User: One tryptophan stands out on this target, an IS630 family transposase from Bacteria, because it is the only one in the sequence shown. An 85-residue minibinder is docked beside it, and I want to know which changes would suit this site.
Target sequence: MPYAKRTINLTARQREYLLDFISRGVRPVQAVKRARILLESDISGGRIPPKELAIAERVDVSVPTVKSVKKSFHDLGRDVEAVVNRKQREKGPRETKITGDVEAHLIALCCSPAPEGYARWTVRLLAEKMVELSYIDEISAMSVSRTLKKTRLSLT
Starting binder: DEEFEFSAEEIEQLLDIQAERAENYKEPFRVAKEAFRKLKKKMGAREARKAVFTILFEVLEEYRENGDTAEEKAEKIRERLKELQ

The two are predicted to dock like this:
């Protein structure tokens, strides 16, 4: 029964939870992507999901990630909340590094007009806004400062 | 609390680099770069920066949850900035 074991058959409540989860705009990007994978894979109500390659392309993840999320759904007893919020690998002693897409968001934000009442962005405001806009789960002002200074150095 | 600002001369290089690094936003940044080059000559670097990044940020945020492709976002940015040219 390989199809039944790997199929995603969501209840109406599970679908509502996932749709609400992605609609709020303050959730971690990785959790939102896992929610979207479950929704795209769902066969409930006679839905016909795209092939896993198409899902991976739509959600902007790898095919192994799609497979892993679907496996986790079954491994965690069909608990959608557990799948989207699954335990992250424990971070090492180093700070989280800013990746390419996250860096692009930081640069665009930094170059945008500063908030009302400020002549310029501060690194603390940038860090707060990056988390508020859900570009990254957490980031320190020190990490923002370091990233912006490194980016400046790379331009010359 | 540290303030940070890129100079006008740095902006064009930033747009160029982000068009390469921002895998999901390549076309929006390319369009923004081309528009910045043109608007800089018309209205100066400070005003061009303000116009380009205001529109870029608004388009990226306005359509974040609607599923627009990078190309659709780039076309919307192009349309809004064309009115300034």
């Amino acid at each position: 029964m390989p199809y039944a074991k790997r199929t995603i058959n969501l209840t109406a409540r599970q679908r509502e939870y996932l749709l609400d989860f992605i609609s709020r705009g303050v959730r971690p990007v990785q959790a939102v992507k896992r929610a979207r994978i479950l929704l795209e894979s769902d066969i409930s109500g006679g839905r016909i999901p795209p092939k896993e390659l198409a899902i991976a392309e739509r959600v902007d993840v790898s095919v192994p990630t799609v497979k892993s999320v679907k496996k986790s759904f079954h491994d965690l007893g069909r608990d959608v909340e557990a799948v989207v919020n699954r335990k992250q690998r424990e971070k090492g002693p180093r700070e989280t590094k800013i990746t390419g897409d996250v860096e692009a968001h930081l640069i665009a934000l930094c170059c945008s007009p500063a908030p009302e009442g400020y002549a310029r962005w501060t690194v603390r405001l940038l860090a707060e806004k990056m988390v508020e806009l859900s570009y990254i789960d957490e980031i320190s002002a020190m990490s923002v400062s370091r990233t912006l200074k490194k980016t400046r150095l790379s331009l010359t | 609390d540290e303030e940070f600002e890129f100079s006008a001369e740095e902006i064009e290089q930033l747009l160029d680099i982000q068009a390469e690094r921002a895998e999901n936003y390549k076309e929006p940044f390319r369009v923004a770069k081309e528009a910045f080059r043109k608007l800089k000559k018309k209205m100066g670097a400070r005003e061009a920066r303000k116009a380009v990044f205001t529109i870029l940020f608004e388009v990226l945020e306005e359509y974040r949850e609607n599923g627009d492709t990078a190309e659709e976002k780039a076309e919307k940015i192009r349309e809004r900035l064309k009115e300034l040219q």
What does the binder do around that tryptophan?

Advisor: It is Trp121 of the target, and the binder's Phe4 pairs with it backbone to backbone. Nearby, binder Glu5 faces target Arg120, and binder Phe6 sits among target Ile107, Cys110, Leu148 and Arg152. The structures and the binding outcomes here are all computed, and only experiments could confirm them.

User: Take F4I together with E10F. In the binder's first loop, Phe4 also rests on target Leu148 and Arg152; in helix 1, Glu10 forms a salt bridge with Arg152 and touches Leu155. Is this double mutant predicted to make the binder better?

Advisor: Probably not; it is predicted to be worse, so the parent sequence stays. Ile4 keeps the backbone pairing with Trp121 but trades Leu148 and Arg152 for Leu126. Phe10 still touches Arg152 and Leu155, yet an uncharged ring cannot replace the salt bridge, which may be part of the cost. The two replacements aren't separated.

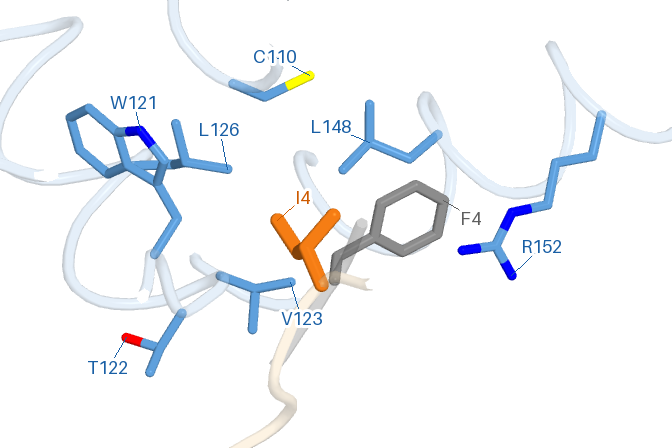
Close-up of F4I, with the old side chain gray, the new one orange and target residues including Trp121, Leu126, Leu148 and Arg152 blue. Dashes in these pictures mark polar contacts in a single prediction; the description keeps to bonds found in a majority of the models.

User: Now F6L, in the same loop. Phe6 lies against Ile107, Cys110, Leu148 and Arg152 of the target. Would you call the result a stronger or a weaker binder?

Advisor: Weaker, by prediction, and the parent sequence stands. The whole pose shifts: Leu6 meets Cys110, Cys111 and Leu153, while binder Glu2 loses its backbone pairing with target Val123. Leucine is greasy too, but smaller and not aromatic, so it probably fills this spot less well.

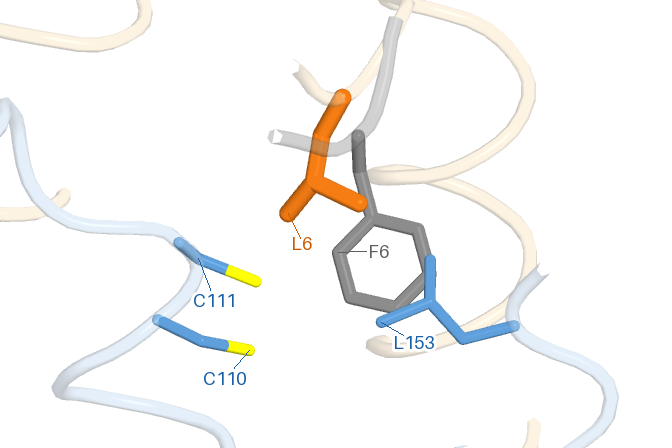
Close-up of F6L, the old binder laid onto the new pose, with target Cys110, Cys111 and Leu153.

User: Next is R21D. Arg21, in helix 1, forms a salt bridge with target Glu103. Does this replacement leave the binder predicted to bind better or worse than the parent sequence?

Advisor: Worse, according to the model, so Arg21 is kept. Asp21 makes no lasting contact with the target. The likely reason is charge: an acid facing Glu103 would be repelled where arginine is attracted.

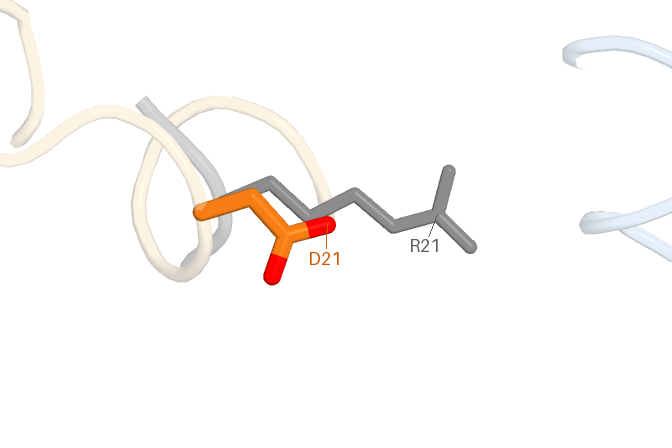
Close-up of R21D, the old binder laid onto the new pose, with no target residue close enough to be drawn.

User: What about F6E with L14G? Phe6 has the contacts you described, and Leu14, in helix 1, touches Ile107 and Leu155. Would this mutant be preferred over the parent sequence for engaging the target?

Advisor: No, the parent is predicted to bind better, and by a large margin. The model doesn't settle on a trustworthy placement for the mutant, so there are no new contacts to read. A charged side chain at 6 and almost no side chain at 14 both seem poor matches for a greasy surface, but their shares can't be told apart.

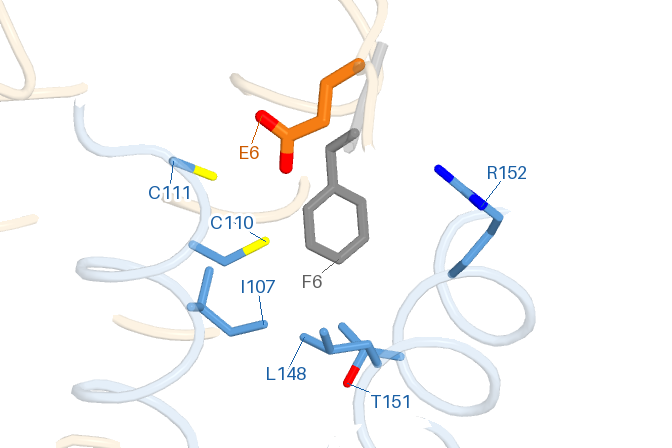
Close-up of F6E, laid onto the earlier design's pose, with target residues including Ile107, Cys110, Leu148 and Arg152.

User: Consider F6K with F57W. Phe57, in helix 3, rests on target Leu109 and Leu133. Is this mutant predicted to be affinity-enhancing, affinity-reducing or neutral?

Advisor: Affinity-reducing, and strongly so in the prediction; the parent sequence remains. Again the modelled placement is too uncertain to supply contacts. Lysine at 6 would put a positive charge near Arg152, which is a plausible problem, but the effect of Trp57 can't be judged from this pair.

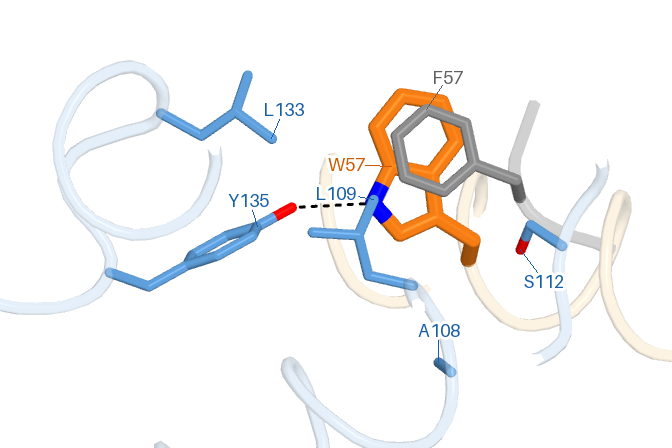
Close-up of F57W, with target residues including Leu109, Leu133 and Tyr135.

User: Say we engineer E2Q and L14E into the binder. Glu2 pairs backbone to backbone with Val123, hydrogen-bonds to Ser145 and forms a salt bridge with Lys149. Leu14 touches Ile107 and Leu155. Is the predicted effect a gain, a loss or no real change?

Advisor: A predicted loss, so neither replacement is carried forward. Gln2 keeps only the backbone pairing; being neutral, it cannot form the salt bridge with Lys149. Glu14 moves to Thr151, Leu153 and the backbone of Arg152, and the pose shifts. Either replacement could be responsible.

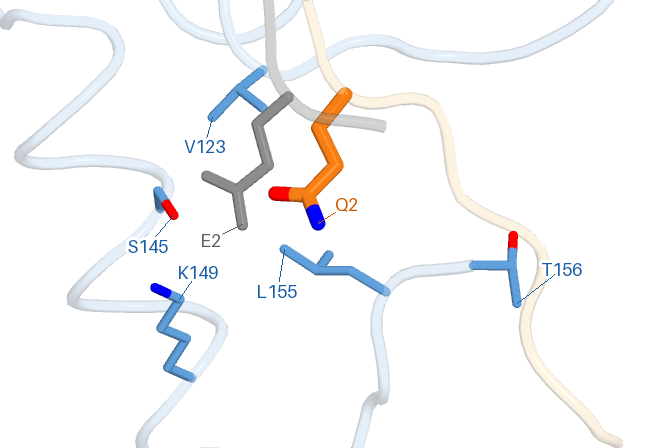
Close-up of E2Q, with target residues including Val123, Ser145 and Lys149.

User: Here is a gentler one at the same helix position: L14I, with Leu14 still touching Ile107 and Leu155. Would it make the binder better, as far as the model can tell?

Advisor: Probably not; predicted binding looks unchanged, and the parent sequence is retained. Ile14 stays on Leu155 but lets go of Ile107, while binder Phe6 picks up Cys111 and Thr151. Isoleucine is about as large and as greasy as leucine, which probably explains the tolerance.

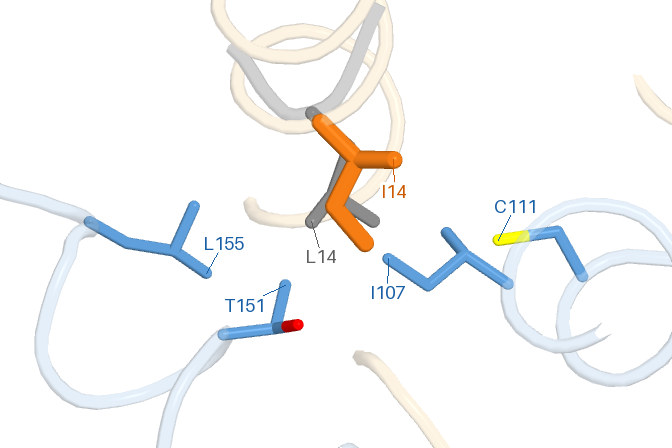
Close-up of L14I, the old binder laid onto the new pose, with target Ile107, Cys111, Thr151 and Leu155.

User: Move to helix 3, with R46H and K50L together. Arg46 has no lasting contact with the target, and Lys50 only grazes Pro113. If both were made, would you expect a stronger or a weaker binder?

Advisor: Stronger, by prediction, so this mutant becomes the parent sequence. Leu50 now rests on Pro113, and binder Phe57 gains Tyr135. His46 still touches nothing on the target. A greasy side chain plausibly suits proline better than a charged one does, though the pair was not split to prove it.

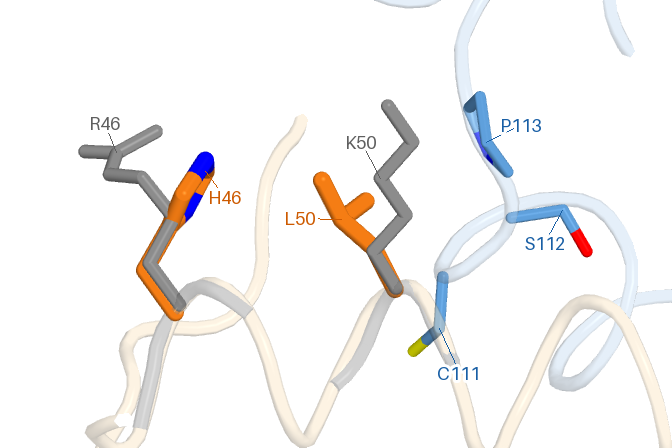
Close-up of K50L and R46H, the old binder laid onto the new pose, with target Cys111, Ser112 and Pro113.

User: With those two in place, take E5L. Glu5, in the first loop, forms a salt bridge with Arg120, and its backbone hydrogen-bonds to Arg152. Is the mutant predicted to bind better or worse than the parent?

Advisor: Far worse, in the model's estimate, so Glu5 stays. The backbone bond to Arg152 survives, but the salt bridge is gone, and neighbouring Phe4 loses its pairing with Trp121. Leucine has no charge to offer Arg120, which is the likeliest cause.

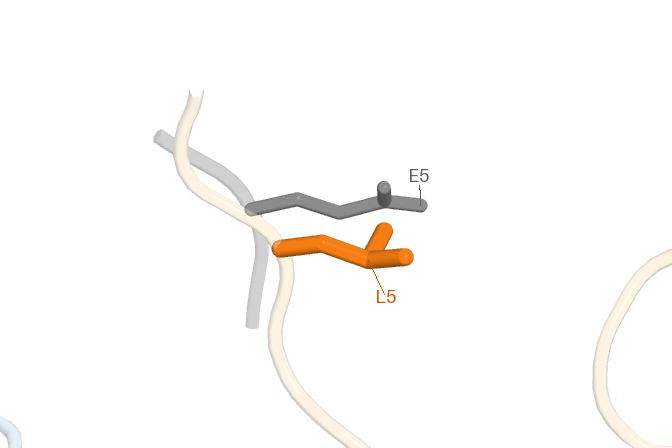
Close-up of E5L, the old binder laid onto the new pose, with no target residue close enough to be drawn.

User: Now E61H, near the end of helix 3. Glu61 hydrogen-bonds to target Tyr135 and lies against it. Would the mutant be preferred over the parent sequence?

Advisor: Yes, it is predicted to bind better, and it becomes the new parent. His61 keeps the hydrogen bond and the contact with Tyr135, and adds Leu133. An aromatic ring that can still hydrogen-bond probably suits this tyrosine and leucine better than an acid does.

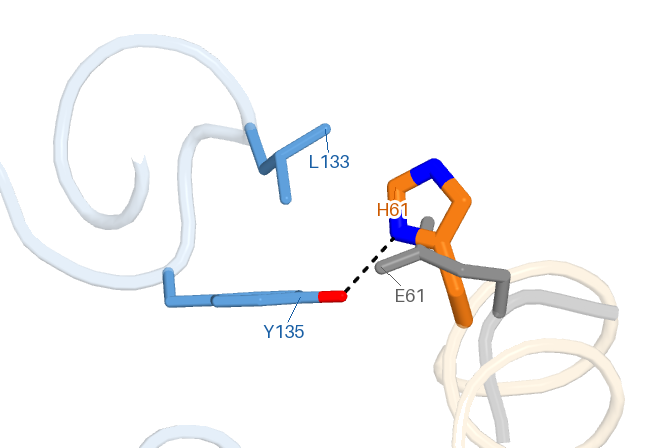
Close-up of E61H, with target Leu133 and Tyr135.

User: Try F29N with F53I. Phe29, in helix 2, touches Ala104; Phe53, in helix 3, touches Ala108, Cys111 and Ser112. How would you classify the predicted effect on affinity?

Advisor: Affinity-reducing, with a large predicted drop, so the parent sequence is unchanged. Asn29 loses touch with the target, and Ile53 keeps Cys111 and Ser112 but not Ala108. Losing two greasy aromatic rings probably hurts here, though which loss matters more is unknown.

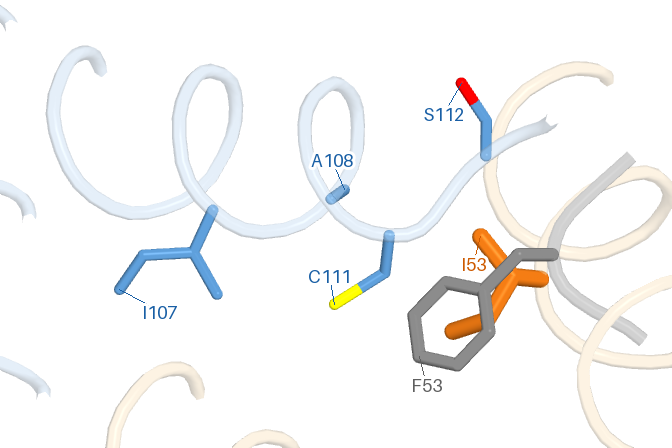
Close-up of F53I, with target Ile107, Ala108, Cys111 and Ser112.

User: Say R21S and Y25W go in together. Arg21 forms its salt bridge with Glu103 and now also hydrogen-bonds to Ser154. Tyr25, in the loop after helix 1, touches Asp101, Ala104 and His105, with a hydrogen bond to His105. Gain, loss or no real change?

Advisor: A loss, by prediction, and neither is kept. Ser21 no longer reaches the target. Trp25 still touches Ala104 and His105, but its hydrogen bond now goes to Asp101. Serine carries no charge to answer Glu103, a likely contributor, while the tryptophan's own effect stays hidden.

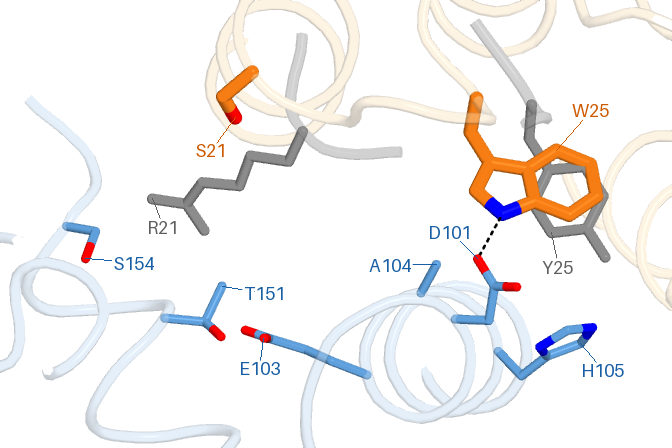
Close-up of Y25W and R21S, with target residues including Asp101, Glu103, His105 and Ser154.

User: L60F next. Leu60, in helix 3, only brushes His105. Does the model expect a larger side chain there to make the binder better?

Advisor: Probably not; it is predicted to be worse, and Leu60 stays. Phe60 does gain contact with Ala108, but Phe57 loses Tyr135, and His61 loses both Leu133 and Tyr135. The bulkier ring probably disturbs its neighbours.

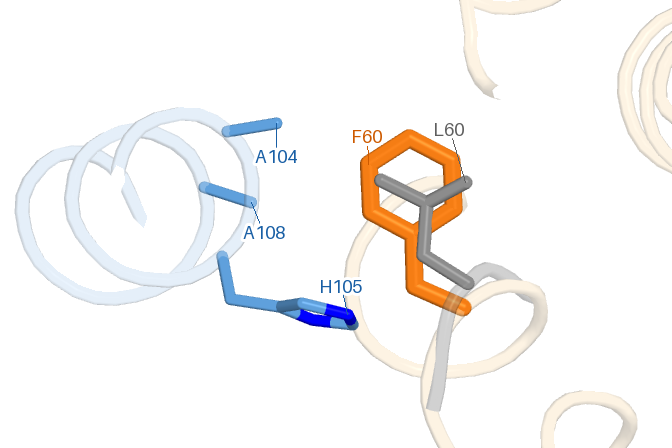
Close-up of L60F, the old binder laid onto the new pose, with target Ala104, His105 and Ala108.

User: Back in helix 1, combine I17F and Q18M. Ile17 touches Ser154 and Leu155; Gln18 hydrogen-bonds to Glu103 and lies against it and Ile107. Stronger or weaker, by prediction?

Advisor: Stronger, the model predicts, so both replacements are carried forward. Phe17 adds Thr151 to its contacts. Met18 gives up the hydrogen bond but adds Ala104. Greasier side chains probably suit this mixed surface, though the pair shares the credit.

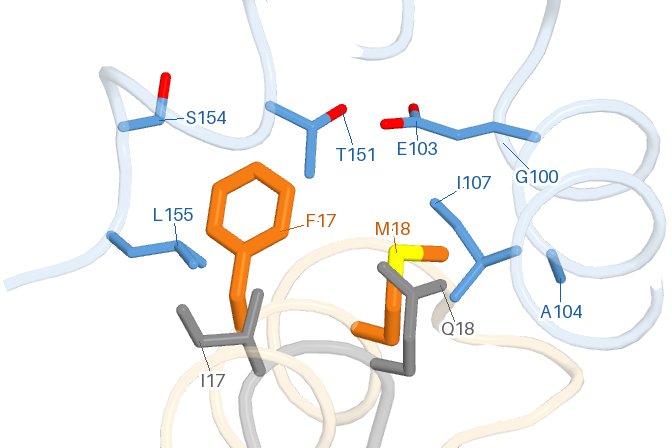
Close-up of Q18M and I17F, with target residues including Glu103, Ala104, Ile107, Thr151 and Leu155.

User: And D1S with K82E? Asp1, at the start of the chain, hydrogen-bonds to Thr122 and to the backbone of Arg124, and touches both residues. Lys82, in helix 4, has no lasting contact with the target. Is predicted binding better or worse than the parent's?

Advisor: Neither; the two are predicted to be about equal, so the parent sequence stays. Ser1 keeps its contact with Thr122 and its bond to the backbone of Arg124, but loses the rest. Glu82 touches nothing. The contacts don't show why those losses cost so little.

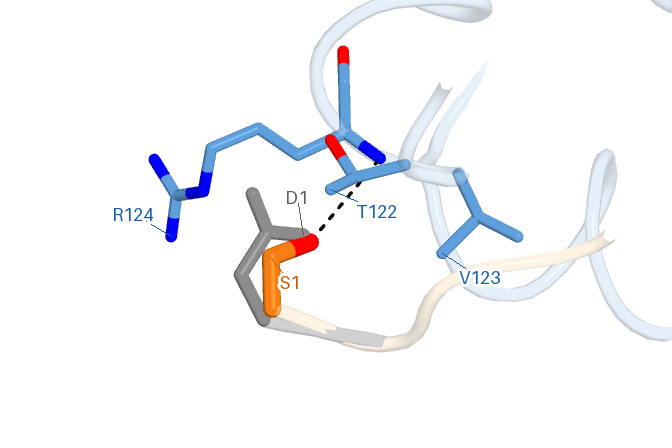
Close-up of D1S, with target Thr122, Val123 and Arg124.

User: Which sequence is the overall best, then?

Advisor: The parent that came out of I17F and Q18M, which also carries R46H, K50L and E61H. It is predicted to bind far better than the starting design.
Best design: DEEFEFSAEEIEQLLDFMAERAENYKEPFRVAKEAFRKLKKKMGAHEARLAVFTILFEVLHEYRENGDTAEEKAEKIRERLKELQ

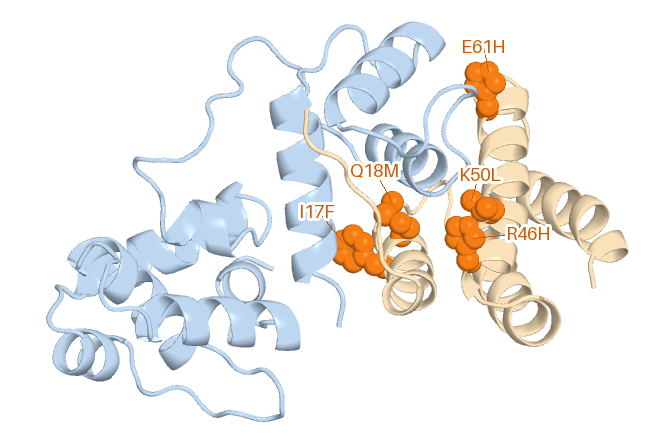
The whole final complex, target pale blue and binder pale orange, with the side chains that differ from the start as orange spheres.

User: What does this target want from a binder?

Advisor: The predictions favor a greasy core edged with matched charges. Position 6 wants phenylalanine, beside Ile107, Cys110 and Leu148: leucine alone is predicted to be worse, and both mutants with a charge there fare far worse, though each carries a second change. Position 14 accepts leucine or isoleucine; glycine and glutamate appear only in losing pairs.

For charge, keep glutamate at 5 for Arg120 and arginine at 21 for Glu103. Glutamates at 2 and 10, facing Lys149 and Arg152, look worth keeping, but they were changed only alongside other residues. The same doubt covers the phenylalanines at 4, 29, 53 and 57, and Tyr25.

On helix 3, histidine at 61 suits Tyr135, and leucine at 50 probably suits Pro113. On helix 1, phenylalanine at 17 and methionine at 18 are favored as a pair. Avoid charges in the greasy core, acids facing Glu103, loss of the acid facing Arg120, and extra bulk at 60. Position 1 looks more forgiving.